Nanobody substitutions against Fibrobacter 3-dehydroquinate dehydratase

How can a binder fit a site where charged side chains lie among aromatic rings and exposed loop backbone? Burying a charge strips away its water, a cost that suitable partners must repay, while nonpolar surfaces call for a match in shape. The target here, 3-dehydroquinate dehydratase from Fibrobacter, poses both problems to a nanobody.

Target sequence: MPTDSQKYLVGLVSPETLTAAESEELHPARIDFESCDILEIRYDFFDESEWQGLSARIRKLVPKAIQLGTIRLKRDGGTFPDARAIERLGLFEQILNASDVPEWLDLERDCLHDYDKLRELAAPKGVKILISEHNFTRIPTDLELKNYLTDVKRVKADGIKIAAMSNSDDDCSRLYKFAKRAKGFKFIAAFGMGETGKISRIWSLKEGANLTYGSIGKAAAPGQIDVALMRKAIDRLENTTSQIELSSFLNIF

Starting nanobody: EVQLVESGGGVVQPGGSLRLSCAASGFTIDDYNMYWYRQAAGIERELIASIMIGDSTAYVDSVKGRFTISRDNSENTMYLQMNSLRAEDTGLYYCASMYFIGMQQEDFDMYWGQGTLVTVSS

Structure prediction before any mutation:
């Protein structure tokens, strides 16, 4: 399991990149997968008939990577219909009954009422649970962030994640404070989305987080950083002394 | 081509009301998170109200209880009803649409309108 000193880079597995990586050993997508510590299976991008086999397919390709399984609702930035949200517990059960399963599952905060049941399904297989929240309006207030932390501690989840829309150069400081307060979780992710949040994907790792997310292949949104560049930034992070220095490095490469 | 066109701005006295419209083309507004921003002179653009996929709404404290965001999917138009207007509400009002390009890793992009001017003065 992760240690406090290690920083974890998550990359997303899509149907296109998975197929490409399977067909050619030196395909850029396979090289990008190998840059990641964790590969996220976004089940919502795949046909449901494929779901039980995905962990094994990815394990064959990148056996060292930790796997994180996510069924992302449309309201949280995914493609799984919000009207089907009540089905997800049963769908996670089907995933967990496969011969190969991810080491982690993502459960959104607004579905915490399902946490105890999901844990009952996951725990016999050693599967850990990351609680996630997205805010597509703003970085939450310190009080809202404290309440989120309290909720996740109360259920005794294994990890915590917040991704929130940054609207200014300095509002990510609340996320850094949150990450420090989250000490004790196995995974802690706290970063801003959008252009002003871009640097926080790396700088949060100096400020208490140990989990961050990058894009595999072409970065399509202004706040994204590709995993190859993120790996380089993370590898030099111990010797990076300011956000200005980090920003200069990211813009050069 | 995605376009957002604001209308309904004007001059109003303190305590008055205005209704702003944001007509969208090139996409269906109920599939996206939608926003109203305002920009006062010399200040950066600030988010004031949002309406999410699924129709949940949020407001900053300074407009809560006075402003109401809504949308009409049949007309592909978002609205901002502004009541009890104050001098500090003066500014350029923008609508914006958040959308995801491709299979994003926890991010989005934004489309912006050109803005409509609201002046609250006695």

All structures and binding outcomes here are computational estimates, and none has been measured. Each candidate is compared with the parent sequence, the best design so far. Substitutions are always in the binder, and numbering runs sequentially along each chain rather than by an antibody scheme.

What does Asn33Tyr/Glu106Asp do? Binder Asn33, in CDR1, grazes target Phe136. Binder Glu106, in CDR3, forms salt bridges with target Arg72 and Lys161 and hydrogen-bonds to His134.

Prediction: A loss is expected, and the candidate cannot be placed reliably on the target. The shorter aspartate may fall short of the basic partners, though the added ring could also be responsible.

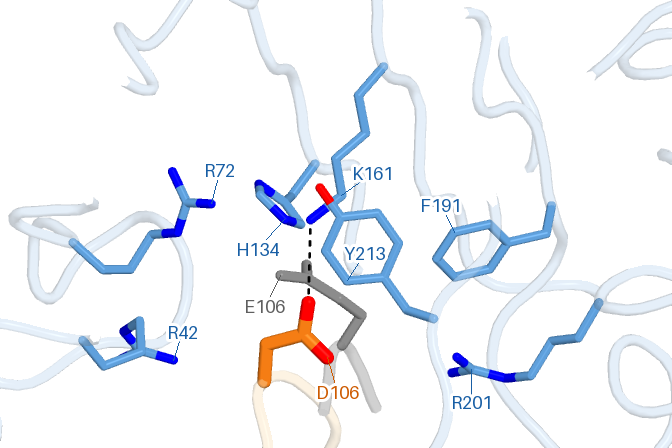
Glu106Asp near target Arg72, His134 and Lys161, with the old side chain gray, the new one orange and target residues blue. In every panel, a dashed line is a polar contact in that particular model; the text counts only contacts that most of the models share.

How does Tyr35Arg/Phe100Val fare? Binder Tyr35, in CDR1, hydrogen-bonds to the backbone of target Phe136, while Phe100 in CDR3 rests against target Gly77 and Phe136.

Prediction: The pair is predicted to diminish binding, and no dependable complex emerges. Removing both rings plausibly loosens the hold around target Phe136.

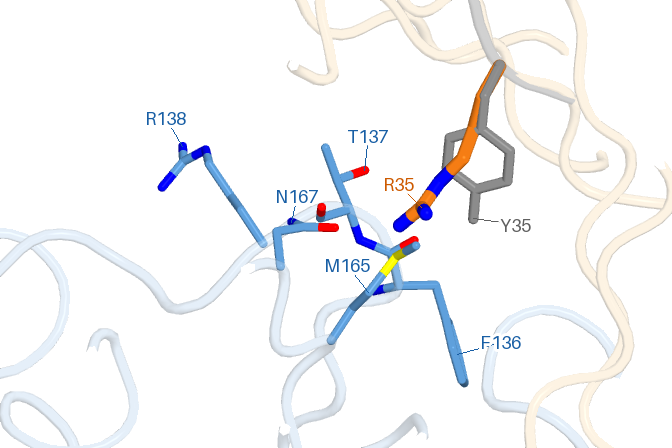
Tyr35Arg, laid onto the earlier design's pose, near target Phe136, Arg138 and Met165.

What follows from Ile53Thr/Met103Leu? Binder Ile53, in CDR2, leans on target Lys74, and Met103 in CDR3 lies against target Phe45.

Prediction: This is a predicted loss, with the binding geometry left uncertain. Reduced nonpolar contact at either position could account for it.

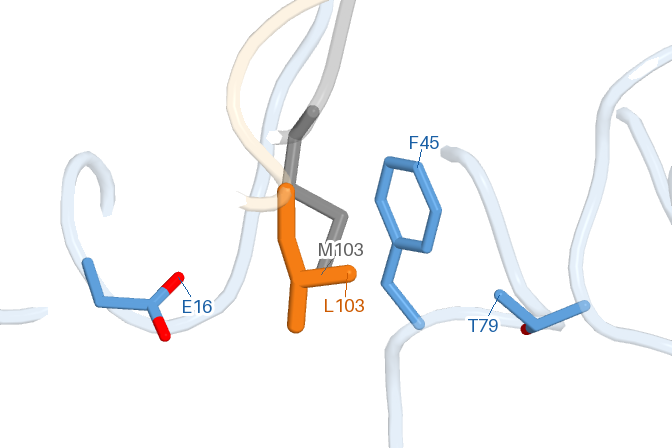
Met103Leu beside target Glu16, Phe45 and Thr79.

What happens with Gln104Trp/Asp107Trp in CDR3? Binder Gln104 brushes target Leu12, Arg42 and Gln224. Binder Asp107 forms a salt bridge with target Arg201 and hydrogen bonds to the backbone of Gly194, Gly223 and Gln224.

Prediction: The substitutions are predicted to be harmful, and the candidate has no trustworthy placement. The bulky rings may crowd the site, although their separate effects are unknown.

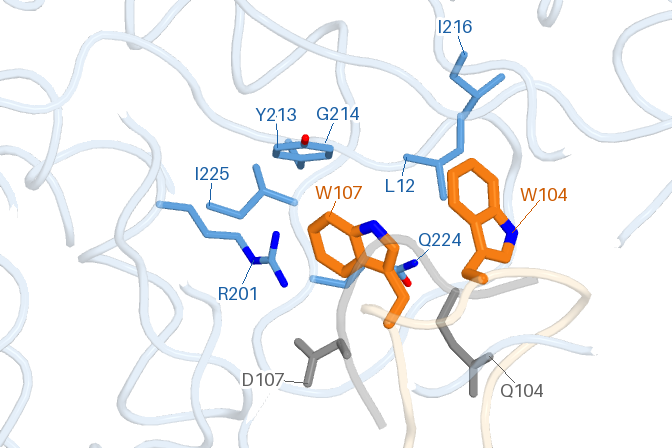
Gln104Trp/Asp107Trp among target Leu12, Arg201, Tyr213 and Gln224.

What is the effect of Ala58Asp? This CDR2 alanine makes no consistent contact with the target.

Prediction: A large predicted gain makes this the parent sequence. Binder Asp58 meets target Thr137 and forms a salt bridge with Arg138, so pairing that positive charge is the likely benefit. Elsewhere, binder Ile101 reaches target Ala221 and binder Met103 reaches target Pro15, while binder Ile53 leaves target Lys74.

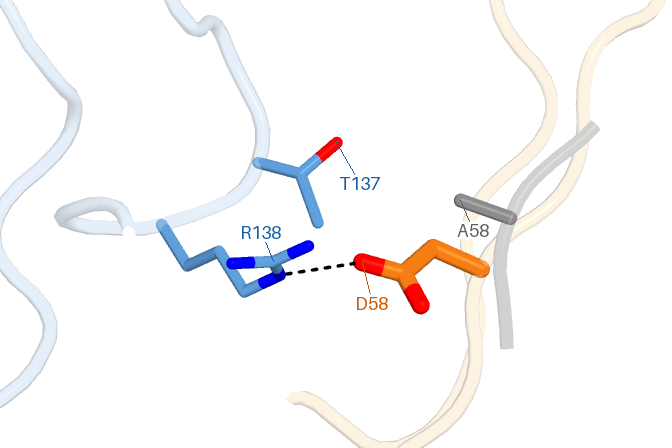
Ala58Asp beside target Thr137 and Arg138.

How does Gln104Ser/Gln105Pro compare? In the new parent sequence, Gln104 hydrogen-bonds to target Gln224, and its CDR3 neighbor Gln105 skims target Leu12.

Prediction: Binding is predicted to diminish. Both replacements make only glancing contacts, the hydrogen bond from position 104 disappears, and binder Glu106 loses its salt bridge to target Arg72. Proline restricts the backbone and may reshape the loop, but serine could contribute too.

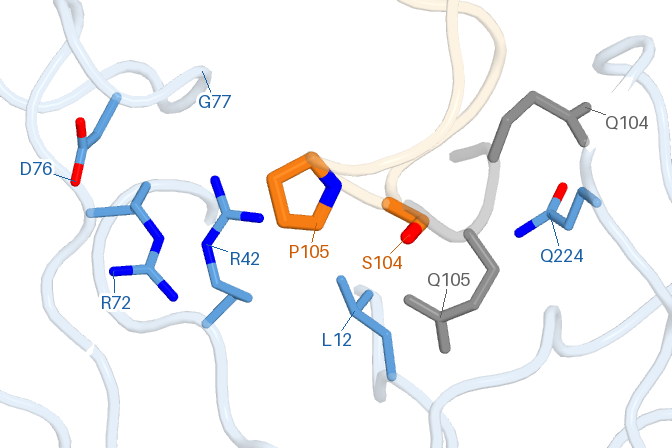
Gln104Ser/Gln105Pro, with the old binder laid onto the new pose, near target Leu12, Arg42 and Gln224.

What about Gln104Glu/Gln105Thr, replacing the same glutamines beside target Gln224 and Leu12?

Prediction: The result is a predicted loss. Binder Thr105 settles against target Leu12 and hydrogen-bonds through its backbone to Gln224, but binder Glu104 makes only faint contacts. Binder Asp107 also loses its hydrogen bonds to the backbone of target Gly223 and Gln224, suggesting that the polar network gives up more than it gains.

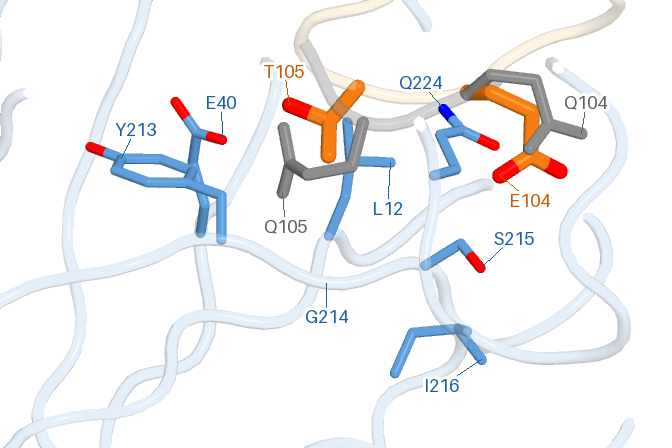
Gln104Glu/Gln105Thr near target Leu12, Ser215, Ile216 and Gln224.

What does Glu106Gln do? Besides pairing with target Arg72 and Lys161, this glutamate hydrogen-bonds to His134, lies against Phe191 and Tyr213, and sits near the like-charged Glu40.

Prediction: A large loss is predicted. Binder Gln106 lies against target Phe45 instead, in an altered pose that lacks the former network. Glutamine is about the same size as glutamate but neutral, so the charge probably holds this position in place despite the nearby target acid.

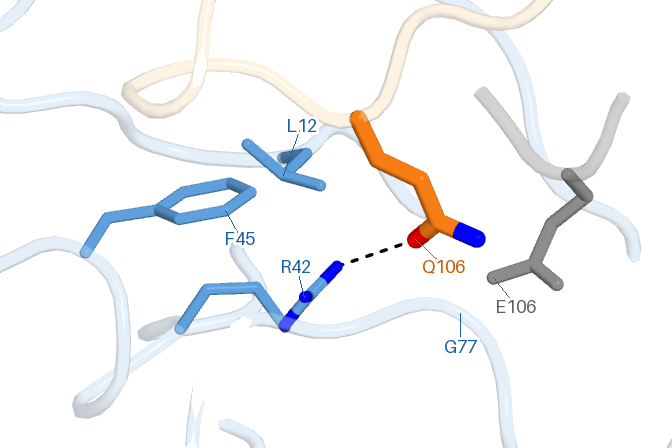
Glu106Gln, with the old binder laid onto the new pose, near target Leu12, Arg42 and Phe45.

Where does Gly102Thr/Asp107Gly lead? Binder Gly102, in CDR3, has no lasting target contact. Binder Asp107 pairs with target Arg201 and hydrogen-bonds to the surrounding loop backbone.

Prediction: The pair is predicted to boost binding and is carried forward. Binder Thr102 grazes target Phe45 and Thr79, while binder Gly107 gives up the aspartate's polar bonds. Binder Gln105 gains a backbone hydrogen bond to target Gln224, and binder Glu106 trades its salt bridge with target Arg72 for packing against His134 and Ala163. These contacts do not readily explain the gain, and neither substitution can be credited alone.

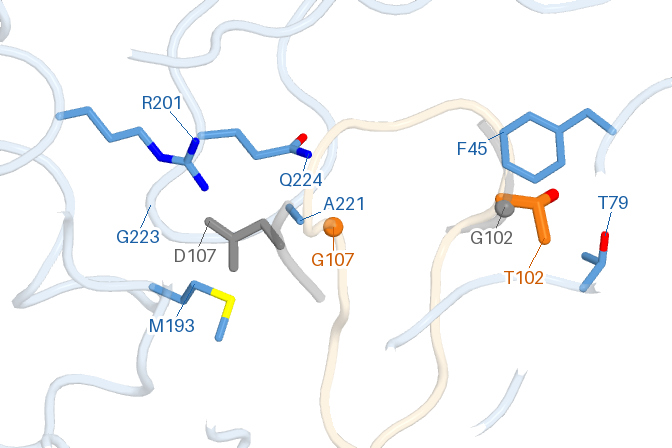
Gly102Thr/Asp107Gly with target Phe45, Thr79, Arg201 and Gln224.

How does Asn33Trp fare? The binder's asparagine makes only light contact with target Phe136.

Prediction: Tryptophan is predicted to be harmful. Its ring lies against target Arg75 and Phe136, and other packing appears nearby, so the contacts leave the loss unexplained. More contact need not mean a better design.

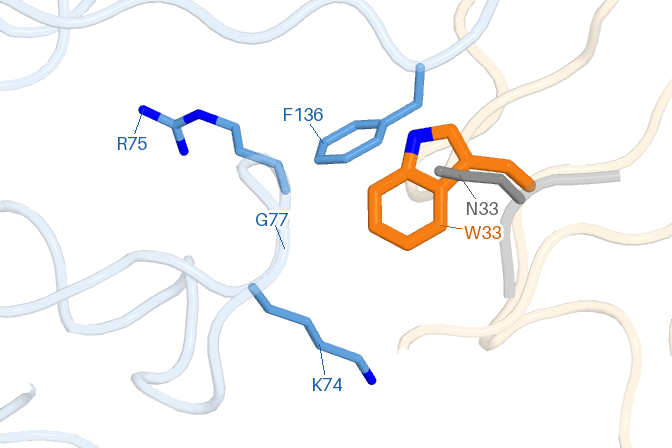
Asn33Trp near target Lys74, Arg75 and Phe136.

What comes of Met52Leu/Gly107Asp? Binder Met52, in CDR2, brushes target Thr137, and binder Gly107 just reaches target Ala221 and Gln224.

Prediction: This candidate is predicted to be helpful and becomes the parent sequence. Binder Leu52 only skims target Phe136 and Thr137. Binder Asp107 regains its salt bridge with target Arg201 and its hydrogen bond to the Gly194 backbone, while binder Glu106 again pairs with target Arg72. The restored charge network is a plausible cause, though leucine may share the credit.

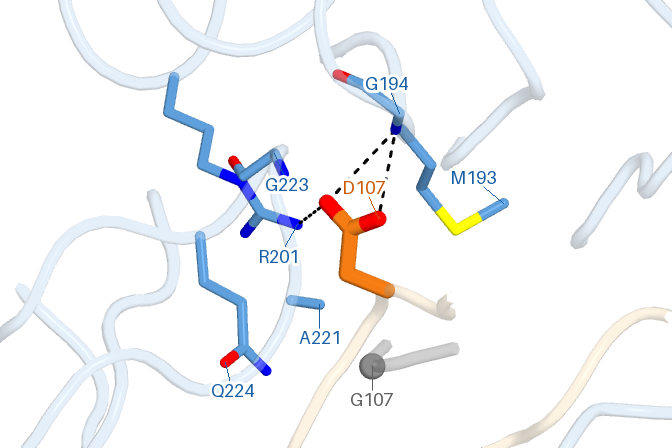
Gly107Asp among target Met193, Gly194, Arg201 and Gln224.

What does Leu52Tyr do, given the leucine's slight contact with target Phe136 and Thr137?

Prediction: Binding is predicted to diminish sharply, and no reliable bound arrangement is found. A position that makes little contact may still lack room for a long, rigid aromatic side chain.

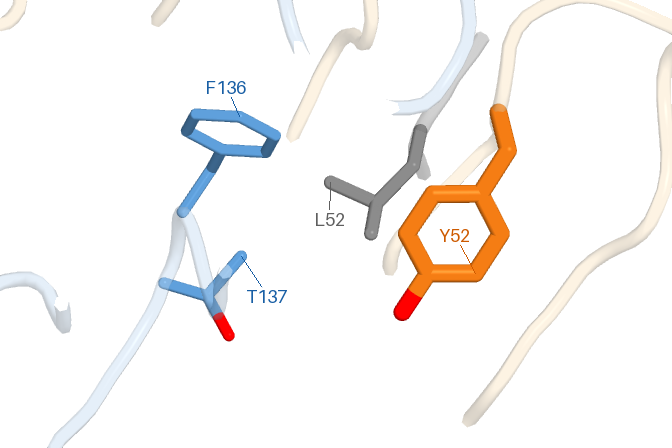
Leu52Tyr beside target Phe136 and Thr137.

How does Asp58Asn/Met98Ile compare? Binder Asp58 touches target Thr137 and pairs with Arg138, while Met98 in CDR3 rests on target Phe136.

Prediction: The predicted loss is large, and the candidate's placement is uncertain. Neutral asparagine cannot form the salt bridge, and branched isoleucine may fit the target ring less well than flexible methionine. Either could be responsible.

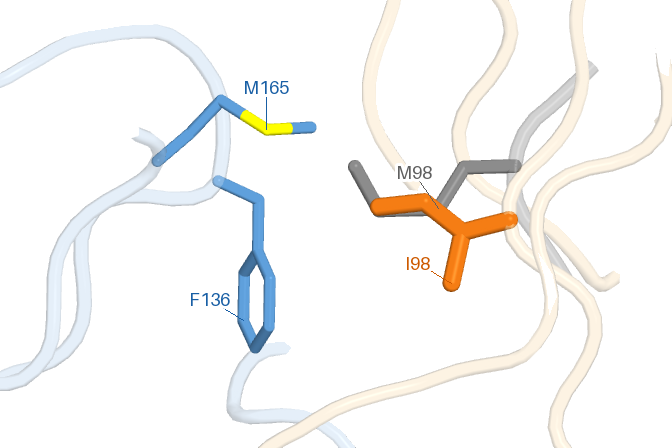
Met98Ile near target Phe136 and Met165.

What is the effect of Asp58Leu/Met110Ile? Binder Asp58 still engages target Thr137 and Arg138, and Met110 in CDR3 grazes target Met165.

Prediction: The pair is predicted to be very harmful, with no credible complex to inspect. Leucine offers target Arg138 no countercharge, an explanation consistent with the alanine and asparagine variants, although an effect from binder Ile110 cannot be excluded.

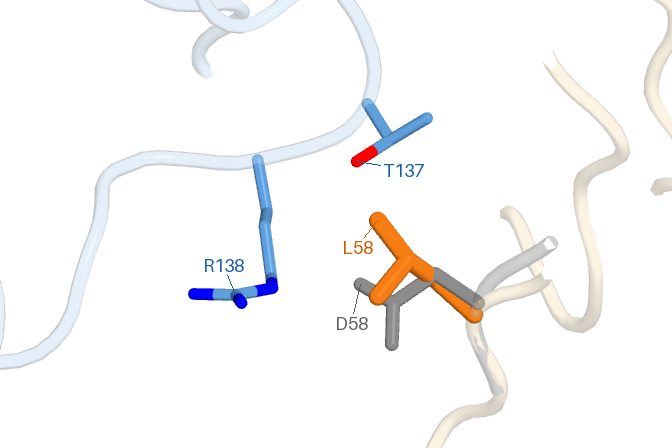
Asp58Leu beside target Thr137 and Arg138.

The best design overall carries Met52Leu/Ala58Asp/Gly102Thr. It shows a large predicted gain over the start, and its interface is modelled with moderate confidence.

Final sequence: EVQLVESGGGVVQPGGSLRLSCAASGFTIDDYNMYWYRQAAGIERELIASILIGDSTDYVDSVKGRFTISRDNSENTMYLQMNSLRAEDTGLYYCASMYFITMQQEDFDMYWGQGTLVTVSS

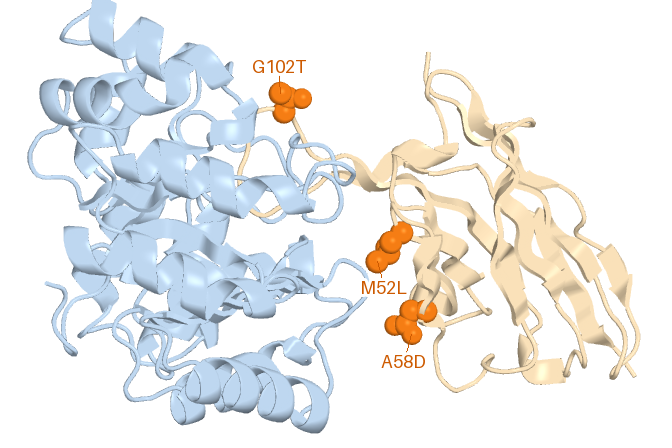
The whole final complex, with the target pale blue, the binder pale orange and side chains that differ from the start as orange spheres.

For this target, the predictions favor acidic side chains placed against its basic ones. The clearest cases are binder Asp58, facing target Arg138, and binder Glu106, reaching target Arg72 and Lys161. Binder Asp107 suits target Arg201 and the nearby backbone, though a glycine there is tolerated alongside binder Thr102.

Around these charges, the favored design keeps nonpolar binder Met98 and Phe100 against target Phe136, with binder Tyr35 hydrogen-bonding to that residue's backbone. Binder Met103 covers target Phe45, and binder Gln104 and Gln105 supply hydrogen bonds. Support for these positions is less direct because they change only in paired substitutions.

The predictions argue against removing the charge at binder position 58 or 106, replacing both CDR3 glutamines together, or putting large aromatic rings at positions 33 and 52, where the best design has asparagine and leucine.